# Supplementary note: residue-level trials of a nanobody against a DUF3253 domain-containing protein

The target is a DUF3253 domain-containing protein from Bacteroidota.

Target sequence: MQHDEKIANTILSTAIHRGSQKSTCPSEIARMLFPDDWREHMKDVLAVAIDLHHEGSVVITQKGTPVDVENIKGPVRIKIA

Starting nanobody sequence: QVQLVESGGGVVQAGGSLRLSCAASGSNVVFLQMAWYRQAPGNVRRLVAAIIIALDLINYEDSVRGRFTISRDNAENTVSLQMNSLKPEDTAIYYCNVHVLLLSRGKLLESWGQGTQVTVSS

Every structure, gain, loss and null result described here is a computational estimate, not a laboratory measurement. Residues are numbered straight along each chain as shown, not by an antibody scheme.

## CDR2, position 55

Trial 1 tests the replacement L55H in the binder's CDR2 loop, starting from the original nanobody. Summary for L55H: a predicted setback. The starting design has no reliably modelled placement on the target, and neither L55 nor H55 can be assigned a contact. Histidine is more polar than leucine, but without a dependable interface the contacts cannot say why it fares worse. The starting design remains the current lead.

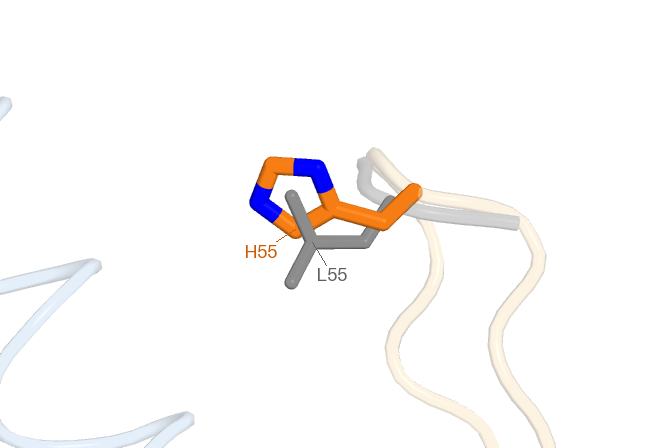
Close-up of L55H, with the old side chain in gray and the new one in orange; the old binder is laid onto the new pose, and no target residue is near enough to be drawn in blue. Dashes in these pictures mark polar contacts in a single prediction; the discussion ignores those that don't recur across predictions.

## CDR3, positions 103, 106 and 107

Trial 2 combines L103Y/G106L, two replacements in the long CDR3 loop. The pair is expected to improve binding by a large margin. A confident interface now appears: Y103 rests against the target's E5, while L106 covers D51 and L52 and its backbone hydrogen-bonds to S57. Leucine gives position 106 a hydrophobic side chain that glycine lacks, which probably helps, though this trial cannot divide the credit between the two. Both replacements enter the current lead.

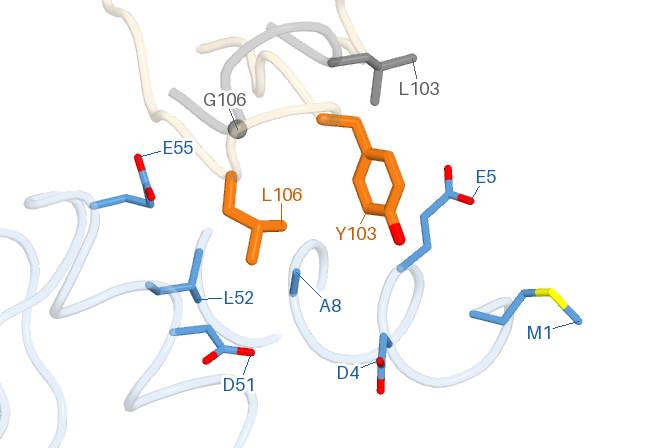
Close-up of L103Y/G106L with target residues including E5, D51, L52 and E55.

Trial 3 makes the replacement K107E, one residue further along CDR3. With K107E, binding is predicted to come out weaker than for the current lead. K107 sits loosely beside the target's E55 and S57; E107 has no steady contact with the target. The neighboring L108 also loses its backbone hydrogen bond to S57, although L55 gains contact with T14. A likely reason is charge: lysine suits the acidic E55, whereas glutamate would be repelled by it. K107 stays.

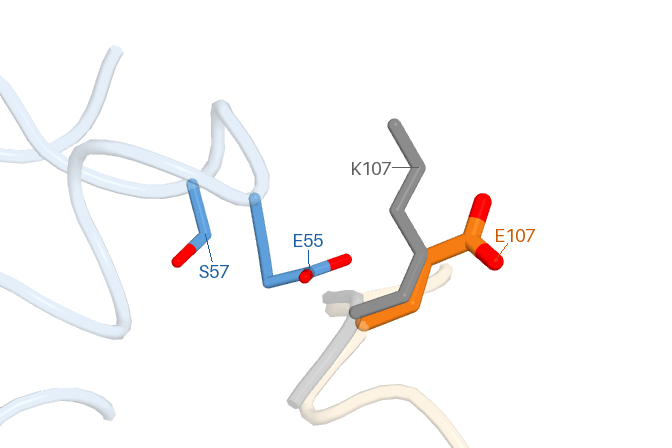
Close-up of K107E with target residues E55 and S57.

## CDR1, position 32

Trial 4 makes the replacement L32M in CDR1. For the L32M variant, binding to the target probably deteriorates. L32 lies against the target's N9 and L12; M32 keeps N9 but exchanges L12 for S13. Elsewhere, L55 reaches T14 and Y103 forms a hydrogen bond to E5, so the contact changes are mixed. The loss of a hydrophobic partner in L12 may outweigh those gains. The current lead retains L32.

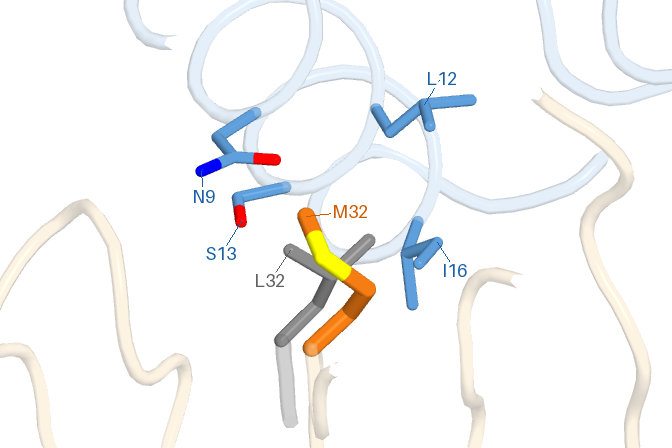
Close-up of L32M with target residues N9, L12, S13 and I16.

## CDR3, position 108, with partners at 52, 99 and 105

Trial 5 joins I52V in CDR2 to L108F in CDR3. Summary for I52V/L108F: a predicted setback. V52 keeps the contact I52 has with S13 and adds H17. F108 still touches L12 and I80 and keeps the backbone hydrogen bond to S57, but its side chain gives up I16 and meets S57 instead. The larger aromatic ring may fit less well here, but the two replacements are not separated. Neither is carried forward.

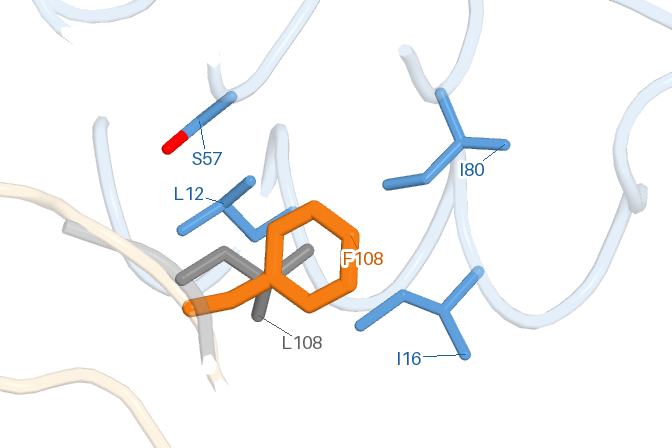
Close-up of L108F with target residues L12, I16, S57 and I80.

Trial 6 pairs H99N with L108F, both in CDR3. H99N/L108F is expected to weaken binding. N99 touches I16, just as H99 does, and F108 keeps all the contacts of L108 while adding S57. L55 and L57 both gain H17, while A54 loses N9. On contacts alone this looks at least as good as before, so they do not explain the result. The current lead is unchanged.

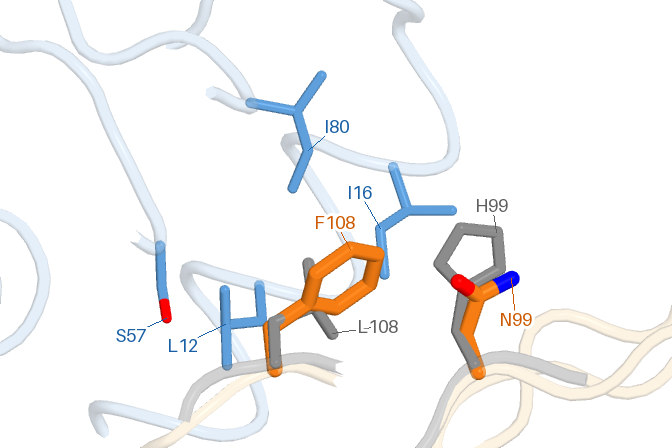
Close-up of H99N/L108F with target residues L12, I16, S57 and I80.

Trial 7 pairs R105K with L108F, again within CDR3. With R105K/L108F, binding is predicted to come out weaker than for the current lead. K105 keeps the positive charge of R105 and the same slight contact with E55. At 108, phenylalanine loses both I16 and the backbone hydrogen bond to S57, keeping L12 and I80. That lost bond may contribute, though the pair leaves the cause open. R105 and L108 remain.

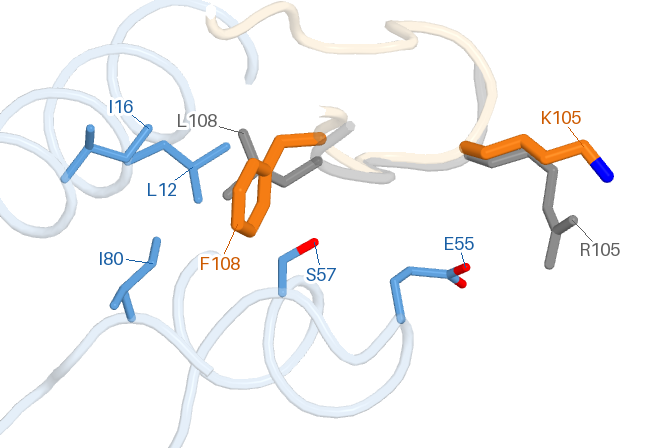
Close-up of R105K/L108F with target residues L12, I16, E55, S57 and I80.

## CDR1, positions 30 and 32

Trial 8 combines V30I/L32Y in CDR1. For this variant, binding to the target probably deteriorates sharply. Before the change, V30 lightly meets E5 and N9, and L32 lies against N9 and L12. Afterward, neither I30 nor Y32 has a trustworthy modelled position on the target. Tyrosine is bulkier and more polar than leucine and may not suit the space at 32, but no contacts remain to test that idea, and the pair is not separated. The current lead keeps V30 and L32.

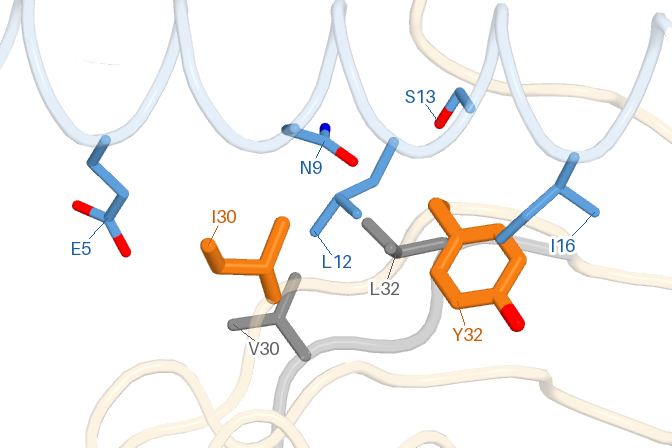
Close-up of V30I/L32Y with target residues E5, N9, L12, S13 and I16.

## CDR3, position 99

Trial 9 makes the replacement H99Q. Summary for H99Q: a predicted improvement. Q99 rests on the target's I16, as H99 does, so its own contact does not explain the gain. Around it, L55 and L57 both pick up H17, while A54 loses N9 and L108 loses I16. The fuller cover of H17 by two leucines may help, although the same gains appear in trial 6 without a better result. Q99 joins the current lead.

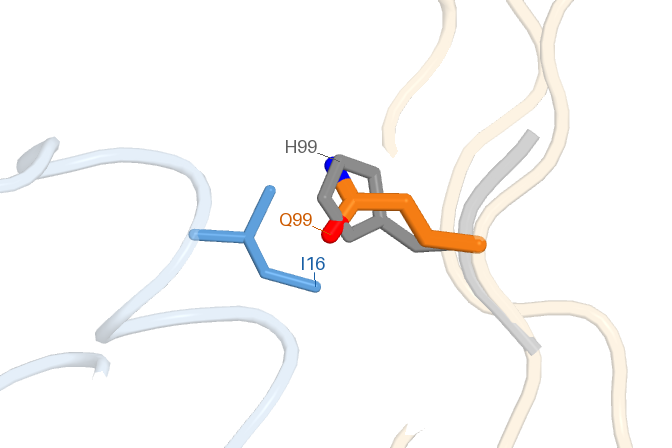
Close-up of H99Q with target residue I16.

## CDR2 position 52 and CDR3 position 107

Trial 10 combines I52D/K107H. The pair is expected to weaken binding severely. I52 sits against S13 and H17; D52 keeps H17, adding a hydrogen bond to it, but leaves S13. H107 forms a hydrogen bond to the backbone of E55, where K107 only grazes S57. Y103 also gains a hydrogen bond to E5, and L108 regains I16. These added contacts do not account for the large loss; placing a charged aspartate where a hydrophobic side chain sat may carry a cost. I52 and K107 stay.

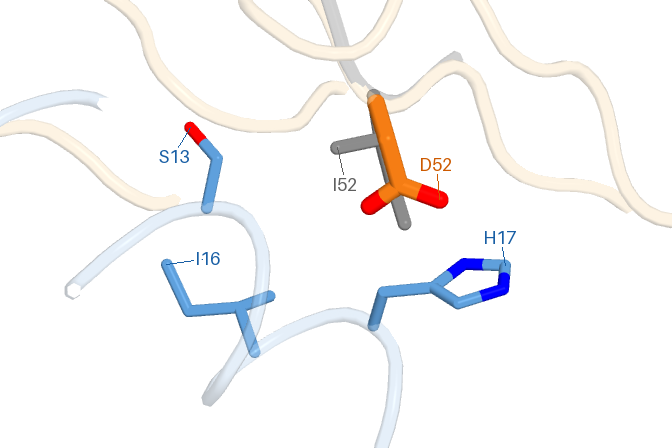
Close-up of I52D with target residues S13, I16 and H17.

## CDR1, position 33

Trial 11 makes the replacement Q33I. With Q33I, binding is predicted to come out weaker than for the current lead. Both Q33 and I33 touch I16, so the added hydrophobic character wins no new partner at this position. L108 gains I16, but L32 loses it and I52 loses S13. The disturbance to those neighbors may matter more than the local swap. Q33 is kept.

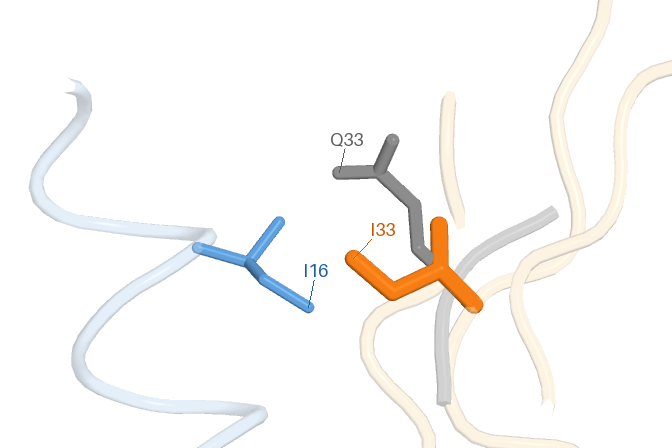
Close-up of Q33I with target residue I16.

## CDR2 position 55 and CDR3 position 103

Trial 12 combines L55P/Y103A. For this variant, binding to the target probably deteriorates by a large margin. L55 covers S13 and H17, and Y103 lies against E5; neither P55 nor A103 has a dependable modelled contact. Alanine removes most of the tyrosine side chain, and proline replaces a longer, flexible hydrophobic one. Either loss could contribute, but the trial cannot apportion it. The current lead keeps L55 and Y103.

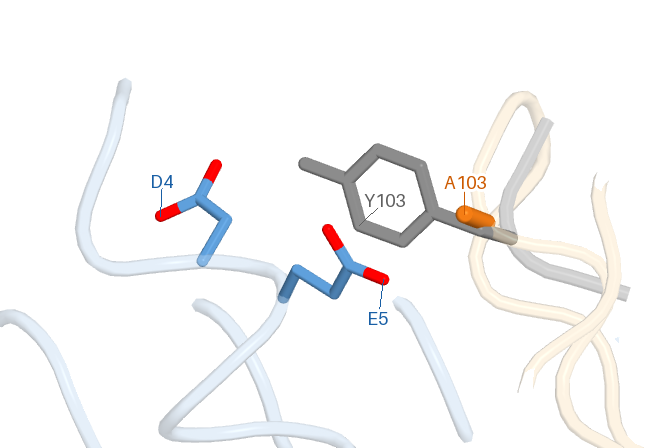
Close-up of Y103A with target residues D4 and E5.

## CDR3, positions 108, 106 and 103

Trial 13 makes the replacement L108I on its own. Summary for L108I: a large predicted setback. L108 touches I80 and hydrogen-bonds to S57 through its backbone. I108 loses both, meeting L12 and the S57 side of the site instead, while L106 gains E55. Isoleucine is equally hydrophobic but branches closer to the backbone, so side-chain shape, rather than greasiness, is the likely issue. L108 stays.

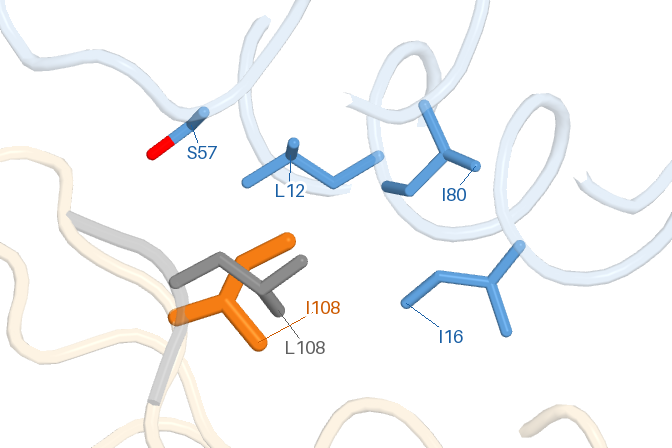
Close-up of L108I with target residues L12, I16, S57 and I80.

Trial 14 makes the replacement L106G. L106G is expected to weaken binding greatly. L106 lies against D51 and its backbone hydrogen-bonds to S57; G106 has no confidently modelled contact. Removing the whole side chain probably costs the loop an anchor. Because this replacement stands alone, it supports a real share for L106 in the gain of trial 2. L106 is retained.

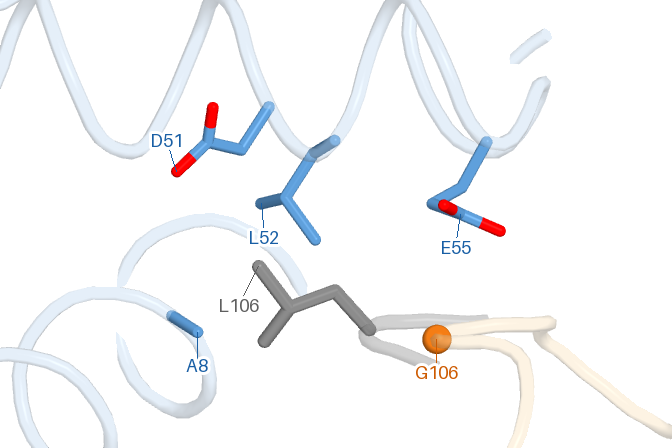
Close-up of L106G with target residues A8, D51, L52 and E55.

Trial 15 makes the replacement Y103S. With Y103S, binding is predicted to come out stronger than for the current lead. The broad contact of Y103 with E5 gives way to a hydrogen bond from S103 to the same residue. V30 now reaches E5, L101 reaches N9, and L106 shifts from D51 to D4, losing its backbone bond to S57. A small polar side chain may satisfy E5 while leaving its neighbors more room. S103 enters the current lead.

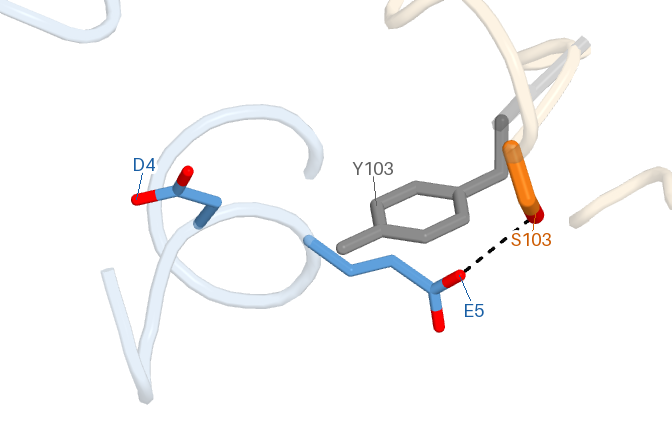
Close-up of Y103S with target residues D4 and E5.

## CDR2, positions 54 and 57

Trial 16 combines A54D/L57T. For this variant, binding to the target probably deteriorates. D54 makes the same faint contact with N9 and S13 as A54, while T57 meets H17 less fully than L57. V30 loses E5, and L101 loses A8 and N9, although K107 gains a hydrogen bond to the backbone of E55. Threonine's smaller, more polar side chain may cover H17 poorly, but the pair is not separated. A54 and L57 stay.

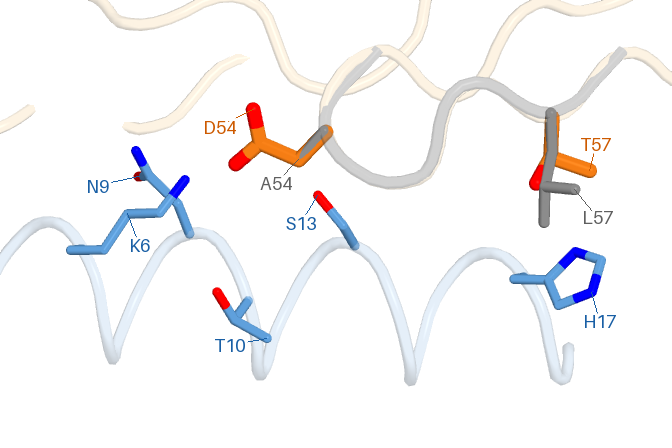
Close-up of A54D/L57T with target residues K6, N9, T10, S13 and H17.

## The complete interface

The overall best is the design from trial 15, which carries H99Q, L103S and G106L relative to the start. It is predicted to bind far better than the starting nanobody, with a confidently modelled interface.

Final nanobody sequence: QVQLVESGGGVVQAGGSLRLSCAASGSNVVFLQMAWYRQAPGNVRRLVAAIIIALDLINYEDSVRGRFTISRDNAENTVSLQMNSLKPEDTAIYYCNVQVLLSSRLKLLESWGQGTQVTVSS

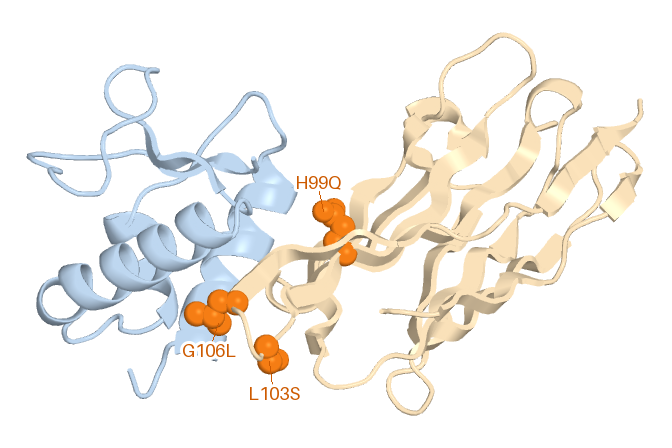
The whole final complex, with the target in pale blue, the binder in pale orange, and the side chains that differ from the start as orange spheres.

## What this target wants from a binder

The predictions favor a hydrophobic surface over the target's helical residues L12, S13, I16 and H17. L32, I52, L55 and L57 supply it from CDR1 and CDR2. Methionine at 32 is predicted to be worse by itself; the warnings against tyrosine at 32, aspartate at 52, proline at 55 and threonine at 57 come from paired replacements and are less certain.

In CDR3, position 108 favors leucine, which meets L12 and I80 while its backbone bonds to S57. Isoleucine alone is predicted to be much worse, and phenylalanine does poorly in each of three pairings. Position 106 needs a real side chain: leucine is strongly favored over glycine, even though its partner shifts between D51 and D4. Position 103 favors a small polar serine that hydrogen-bonds to E5. Position 99 favors glutamine over histidine, for reasons the contacts leave unclear.

The acidic E55 suits positive charge. In the final model R105 forms a salt bridge with it and K107 lies alongside, while glutamate at 107 is predicted to weaken binding. The predictions therefore favor keeping hydrophobic side chains over the helices and basic ones near E55, and avoiding acidic replacements there. They also caution that an added contact is not enough: several variants gain hydrogen bonds and still fare worse.